# Fitting a minibinder to a GreA/GreB C-terminal domain

How can a small helical protein grip a surface that mixes oily side chains, polar groups and exposed backbone? Nonpolar groups need close-fitting neighbors, while polar groups that give up water need new hydrogen-bond partners. Our target, a Caulobacteraceae protein containing a transcription elongation factor GreA/GreB C-terminal domain, poses both problems. All structures and binding effects here are computed, not measured.

Target sequence: MFTRPPVYALADDVPKLQVLAQRSERDAPGAVLFAEEFDRLCVLSHGGKDPFVRPGSWLTYRDLRTKEERRVRLSHPGDGDQGADDVSMLSPLGAALIGLMEDAIFRWSEADGRLRAIKVVSIET

Starting 65-residue binder: PPPSAADRRIIRLLEALMEEGVLTVNQHLLYLEFRAGRRPSRAEAQRLIRIFAEQLRRAAEARRQ

This is the structural model for those sequences.
Amino acid sequence: MFTRPPVYALADDVPKLQVLAQRSERDAPGAVLFAEEFDRLCVLSHGGKDPFVRPGSWLTYRDLRTKEERRVRLSHPGDGDQGADDVSMLSPLGAALIGLMEDAIFRWSEADGRLRAIKVVSIET
Amino acid sequence: PPPSAADRRIIRLLEALMEEGVLTVNQHLLYLEFRAGRRPSRAEAQRLIRIFAEQLRRAAEARRQ
């Protein structure tokens, strides 16, 4: 059992996130995790303090097993922007990242039983 | 229907929880329902007031420490 870090969302983002959590296809590999993380969100009226990962955020994360760092953009499923750096919110990685603050560490088990762990290194503003 | 005094207090408590950074997503959704005109029973309203007021008190105490 992994302790999960706090997760945040701006009030303005909540309606779109709710649609994803309620209407996401059960076949999407991160849909269950996304619904779990959506239920854990704390809602803020404004940004401007410490940054956290939002829909559309550019961020760098580090895979704690391989130590590789990647710069990615958290994207809505089906937006059609298919750059190599886009990570869907309904992928396992995207669901893990939503709402995390810088320096947060998140661990989860994927469907194949493989344990993943990542750290949010930086969030671009 | 117009909000009762209890309904207005619930709304203020939810807004204060947001200001303290401890409003959950489910509490935010409830806030939106209240703003859309949905009303709890009187018994449920009193229960919500107790829960949210306690949550707010704890959050305010944690900030001062």

The binder's Met18, in its first helix, rests on target Val43, Leu44 and Ser45. Leu23 lies in the following loop, and Val25, His28 and Leu29 reach the target from the second helix.

## Step 1: L23A

Which binds more strongly, L23A or the starting design?

Prediction: The starting design.

Binder Leu23 forms a backbone hydrogen bond with target Val43. Alanine has the same backbone atoms, yet the variant finds no reliable placement. The leucine side chain may help hold the loop in shape.

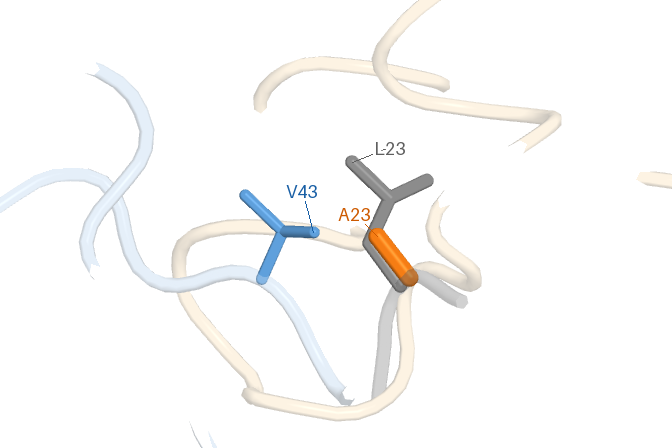
L23A beside target Val43, with the old side chain gray, the new one orange and target residues blue. Each close-up shows one of several predicted models, with close polar atoms joined by dashes; the description keeps to bonds found in a majority of the models.

## Step 2: G21W, L23I, L29T

Do these edits reduce binding?

Prediction: Yes, sharply.

In the binder, Gly21 grazes target Tyr8, Cys42 and Leu44, and Leu29 lies against target Gln18. With added bulk at 21 and beta-branched residues at 23 and 29, docking becomes uncertain. No single edit can be blamed.

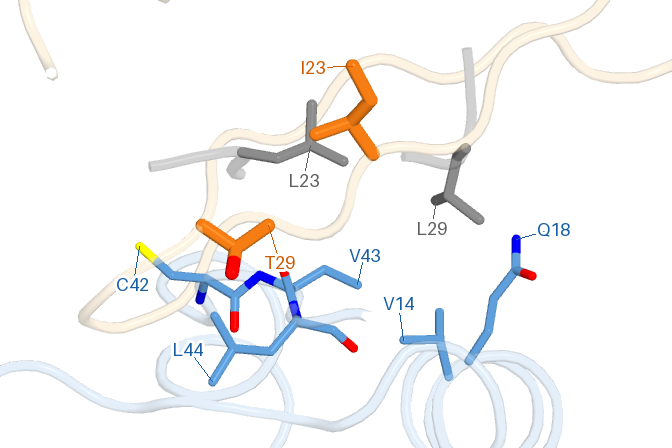
L23I and L29T, overlaid on the earlier pose, near target Val14, Gln18 and Val43.

## Step 3: M18F, N26L, L29Y

Is binding preserved in this variant?

Prediction: No, it is greatly reduced.

Rings replace the binder side chains touching target Val43, Leu44, Ser45 and Gln18, while binder Asn26 had no lasting contact to lose. No dependable complex emerges, so crowding is only a guess.

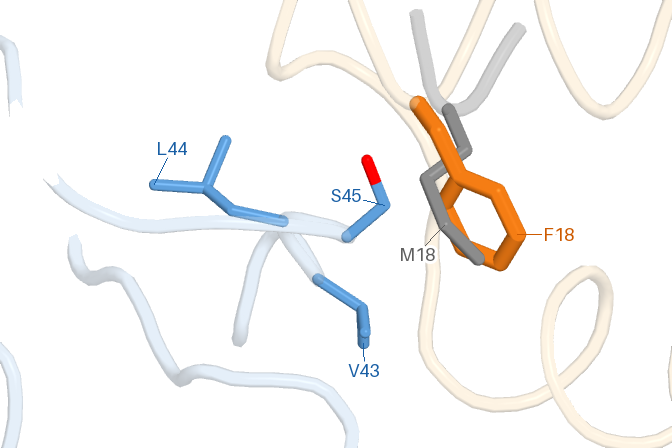
M18F beside target Val43, Leu44 and Ser45.

## Step 4: G21P

After G21P, how well does the binder bind?

Prediction: Probably far less well.

Glycine's light touch on target Tyr8, Cys42 and Leu44 seems little to lose, but the whole binding arrangement becomes doubtful. Proline restricts backbone angles and lacks an amide hydrogen, which may distort the binder's loop.

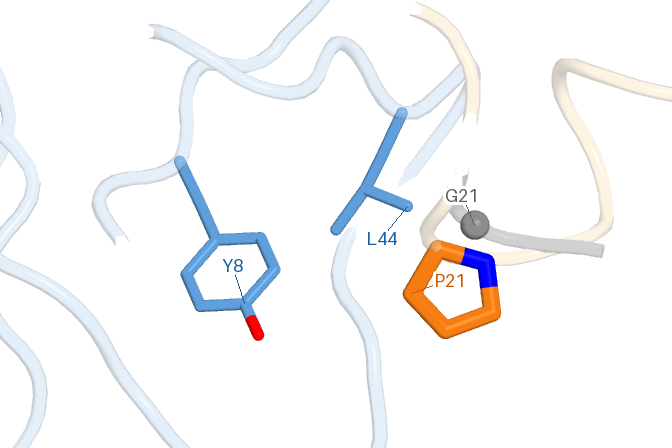
G21P near target Tyr8 and Leu44.

## Step 5: M18F

Would you say M18F binds more tightly or more loosely than the best design so far?

Prediction: More loosely.

Phenylalanine keeps methionine's contacts with target Val43, Leu44 and Ser45, and binder Val25 and Leu29 even gain contact with target Val14. Those contacts don't explain the decline; perhaps a rigid ring fits less comfortably than a flexible chain.

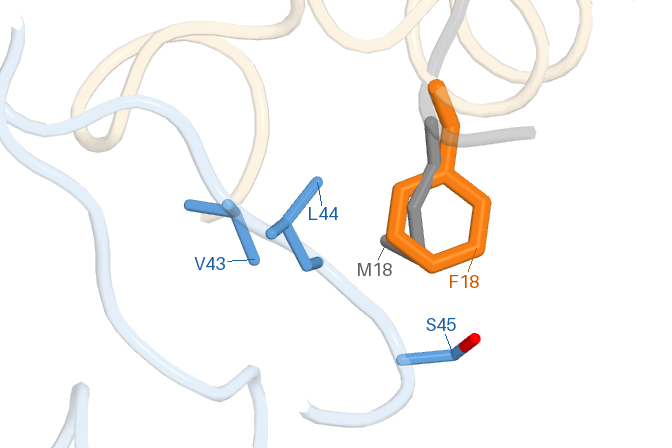
M18F against target Val43, Leu44 and Ser45.

## Step 6: M18A, L23H, H28Y

Rank this variant against the best design so far: which binds more strongly?

Prediction: The best design so far, by a wide margin.

All three binder positions met target Val43, and His28 also touched target Ala11 and Val14. The variant has no trustworthy fit, which says little about any one edit.

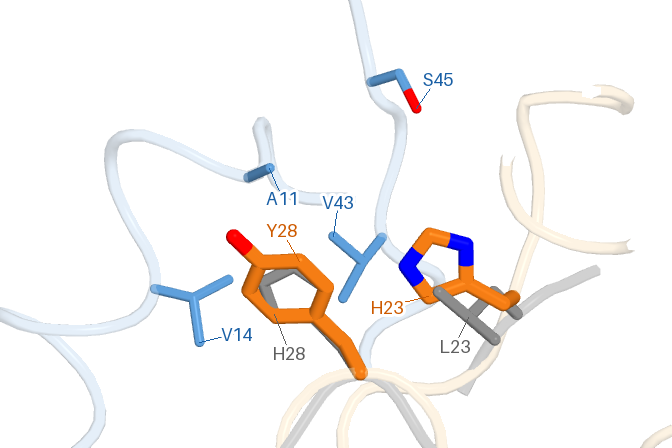
H28Y and L23H near target Ala11, Val14, Val43 and Ser45.

## Step 7: L23M

Does L23M reduce binding?

Prediction: Yes, it does.

Methionine retains the backbone hydrogen bond to target Val43 and adds packing against it. An extra contact need not help: leucine's branched shape may support the binder's loop better.

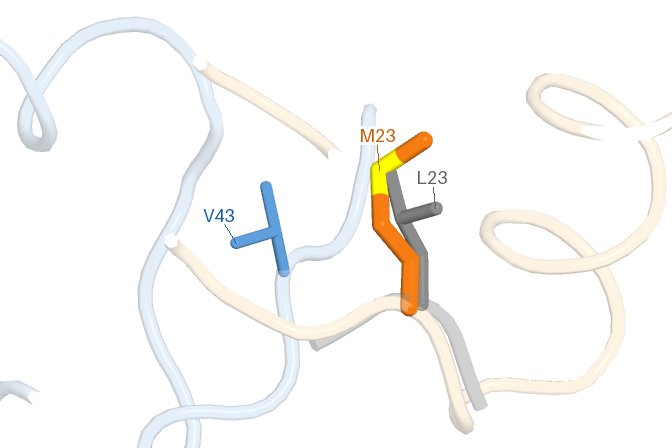
L23M beside target Val43.

## Step 8: M18I

Is binding preserved with M18I?

Prediction: No, it weakens.

Isoleucine meets the same target residues as methionine: Val43, Leu44 and Ser45. Together with phenylalanine, this suggests that being nonpolar is not enough, and that an unbranched chain follows this surface better.

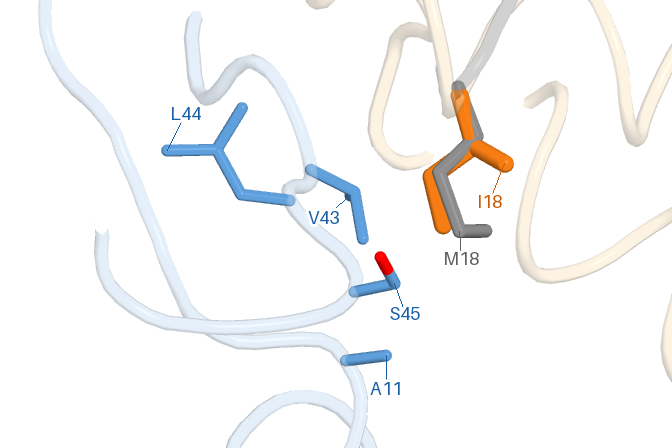
M18I near target Ala11, Val43, Leu44 and Ser45.

## Step 9: V25I

How well does the binder bind after V25I?

Prediction: Probably about as well as before.

Like binder Val25, isoleucine sits against target Phe38 and Asp39 and hydrogen-bonds to target Leu41, backbone to backbone. It also reaches target Val14, without evident benefit. The starting design remains the best design so far.

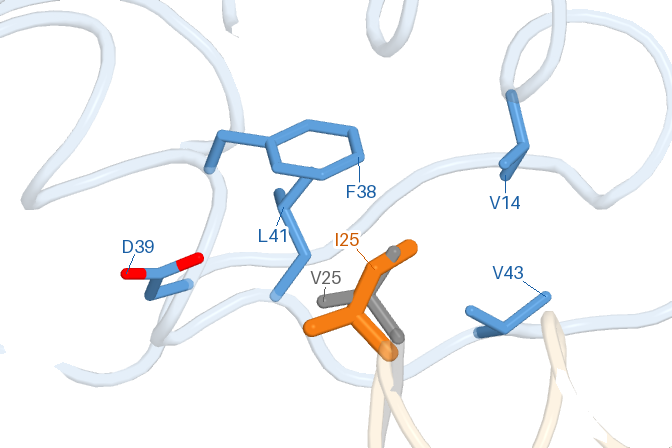
V25I among target Val14, Phe38, Asp39, Leu41 and Val43.

## Step 10: M18P, L23F, H28N

Can you tell whether this variant binds more tightly or more loosely?

Prediction: Much more loosely.

The contacts these binder positions made around target Val43 give way to an unresolved interface. Proline could disrupt the first helix, phenylalanine could crowd the loop, and asparagine offers less packing surface, but their effects cannot be separated.

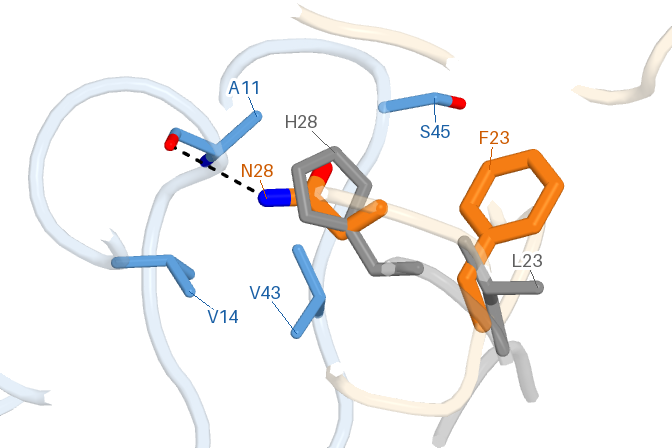
H28N and L23F near target Ala11, Val14, Val43 and Ser45.

## Step 11: G21I, H28W, L29Y

Which binds more strongly, this variant or the best design so far?

Prediction: The best design so far, by far.

Every side chain grows, at binder positions facing target Leu44, Val14 and Gln18, respectively. No convincing placement survives. The combined bulk may be too much, though its source is unclear.

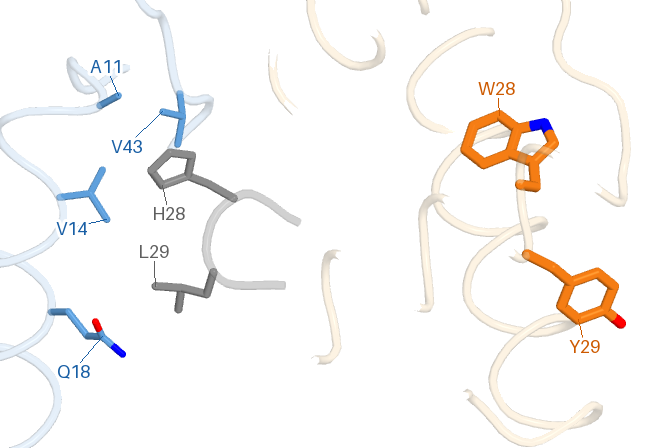
H28W and L29Y, overlaid on the earlier pose, near target Ala11, Val14, Gln18 and Val43.

## Step 12: M18R, L23F, L29V

Does this combination reduce binding?

Prediction: Yes, severely.

Arginine brings charge where binder Met18 lay on target Val43 and Leu44, the loop gains a ring, and the side chain facing target Gln18 shortens. Any of these might explain why the variant lacks a settled position.

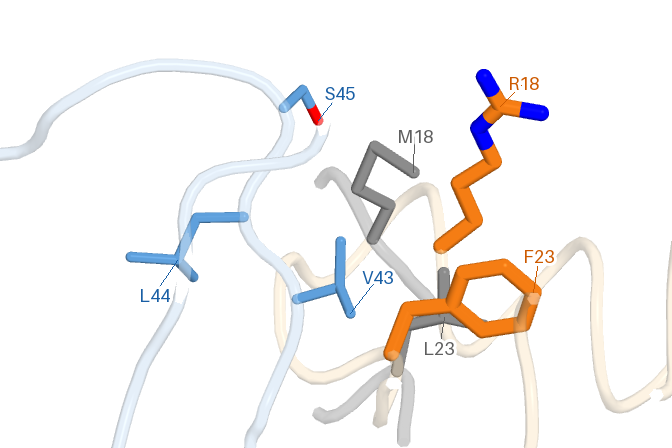
L23F and M18R near target Val43, Leu44 and Ser45.

## Step 13: L23Y

Does binding survive L23Y intact?

Prediction: No, it falls steeply.

With tyrosine, neither the overall fit nor the backbone bond to target Val43 can be established. Smaller, unbranched and aromatic replacements have each fared worse alone, suggesting that the binder's loop depends on leucine's shape.

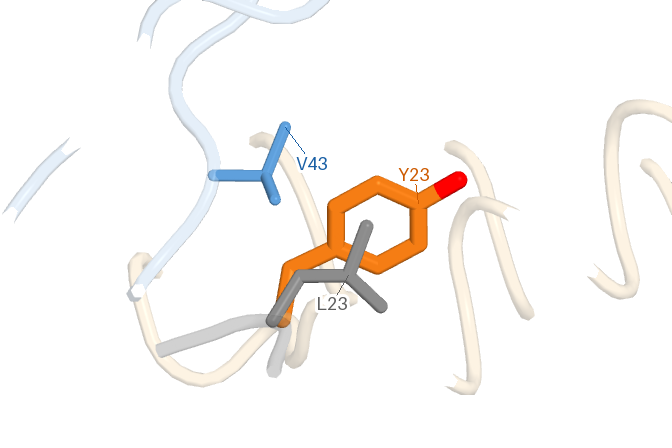
L23Y beside target Val43.

## Step 14: H28Y

After H28Y, how well does the binder bind?

Prediction: Probably better than before.

Tyrosine touches the same target residues as histidine: Ala11, Val14 and Val43. Its larger ring plausibly covers this nonpolar patch more fully. The loss in step 6 therefore seems to involve the accompanying edits. H28Y is carried forward in the best design so far.

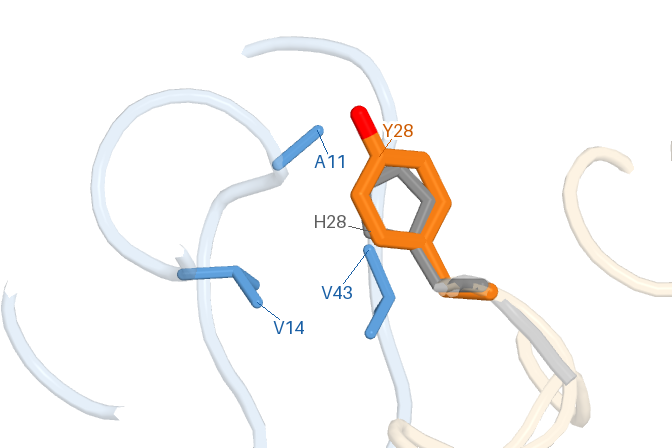
H28Y against target Ala11, Val14 and Val43.

## Step 15: V25H

Would you expect V25H to bind more tightly or more loosely?

Prediction: Far more loosely.

In the Tyr28 design, binder Val25 nestles among target Val14, Phe38, Asp39 and Val43, its backbone bonded to target Leu41. Histidine leaves the docking in doubt. Since isoleucine was tolerated, this largely oily spot seems to prefer an aliphatic chain to a polar ring.

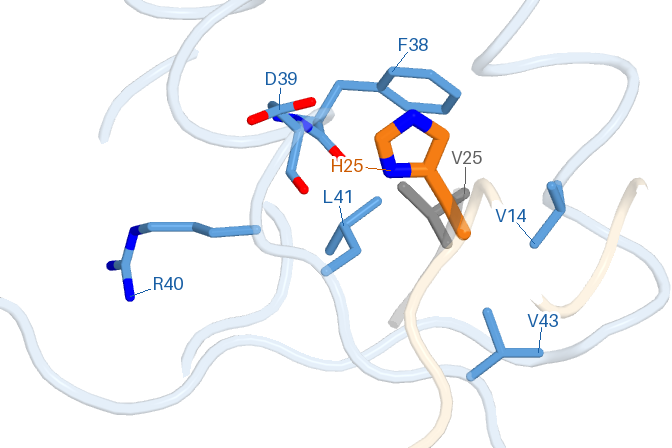
V25H near target Val14, Phe38, Asp39, Leu41 and Val43.

## Step 16: L14A, E19R, G21R

Rank this variant against the best design so far: which binds more strongly?

Prediction: The variant appears stronger.

Binder positions 14 and 19 make no persistent target contact before or after. Arg21, however, lies against target Tyr8 and Leu44, which glycine only brushed. Its long hydrocarbon stem may supply useful packing, but no variant isolates that contribution. All three edits join the best design so far.

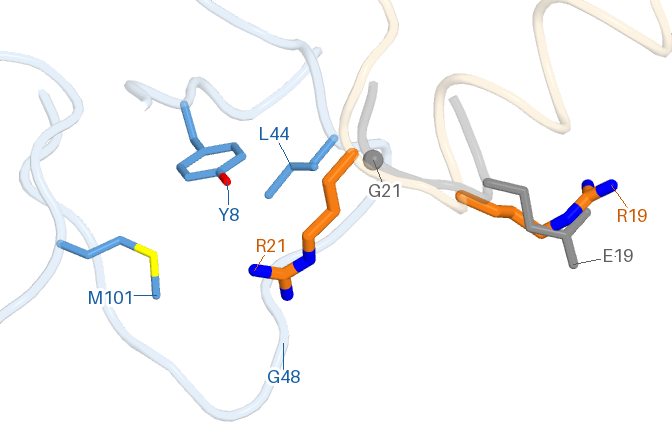
G21R and E19R near target Tyr8, Leu44, Gly48 and Met101.

## Step 17: V22F

Does V22F reduce binding?

Prediction: Yes, it reduces it.

Valine and phenylalanine at this binder loop position both just skim target Cys42. The ring gains no packing, and the contacts leave the loss unexplained.

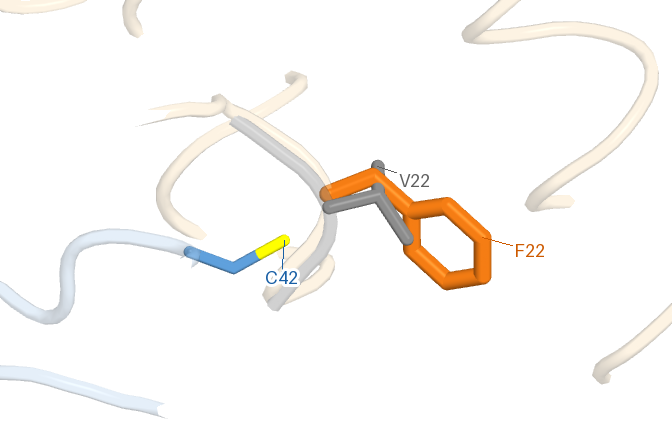
V22F beside target Cys42.

## Step 18: R21Q, V22S, L29N

Is binding preserved after these edits?

Prediction: No, it is much weaker.

Binder Gln21 keeps target Leu44 but loses Tyr8, and Ser22 still only grazes target Cys42. Binder Asn29 trades packing on target Gln18 for a hydrogen bond, while Met18 loses target Val43 and Leu44. The new bond apparently cannot repay the lost packing, though the blame cannot be divided among the edits.

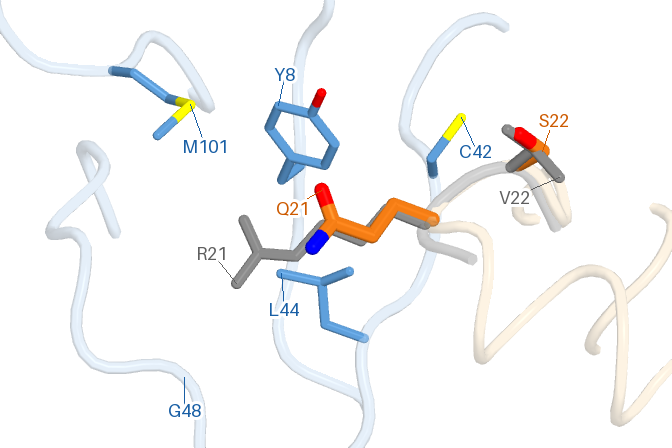
R21Q and V22S near target Tyr8, Cys42 and Leu44.

## What does this target want?

The overall best design comes from step 16 and carries L14A, E19R, G21R and H28Y. It is predicted to bind far better than the start, with a confidently modelled interface.

Final binder sequence: PPPSAADRRIIRLAEALMRERVLTVNQYLLYLEFRAGRRPSRAEAQRLIRIFAEQLRRAAEARRQ

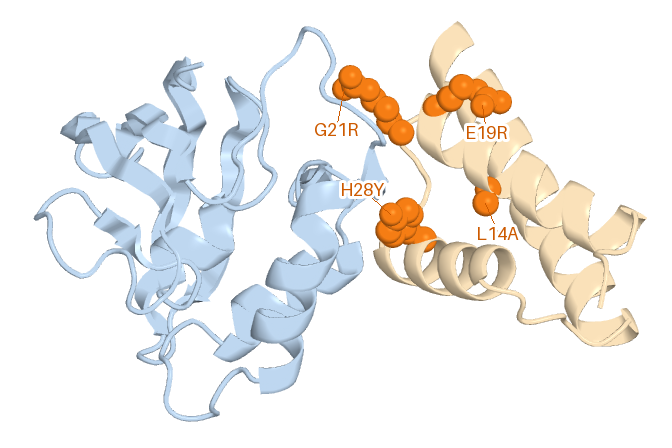
The final complex, with the target pale blue, the binder pale orange and side chains that differ from the start as orange spheres.

The predictions favor nonpolar packing around target Val43, supported by backbone hydrogen bonds from binder Leu23 to target Val43 and from binder Val25 to target Leu41. On the binder, they favor flexible methionine at 18, leucine at 23, a compact aliphatic residue at 25, and tyrosine at 28 over target Ala11, Val14 and Val43. Arginine at 21, against target Tyr8 and Leu44, and leucine at 29, against target Gln18, complete the interface, although neither was tested in isolation.

They argue against phenylalanine or isoleucine at binder position 18, proline at 21, phenylalanine at 22, replacing Leu23, and histidine at 25. At this site, the predictions appear to reward a well-matched shape more than an added contact.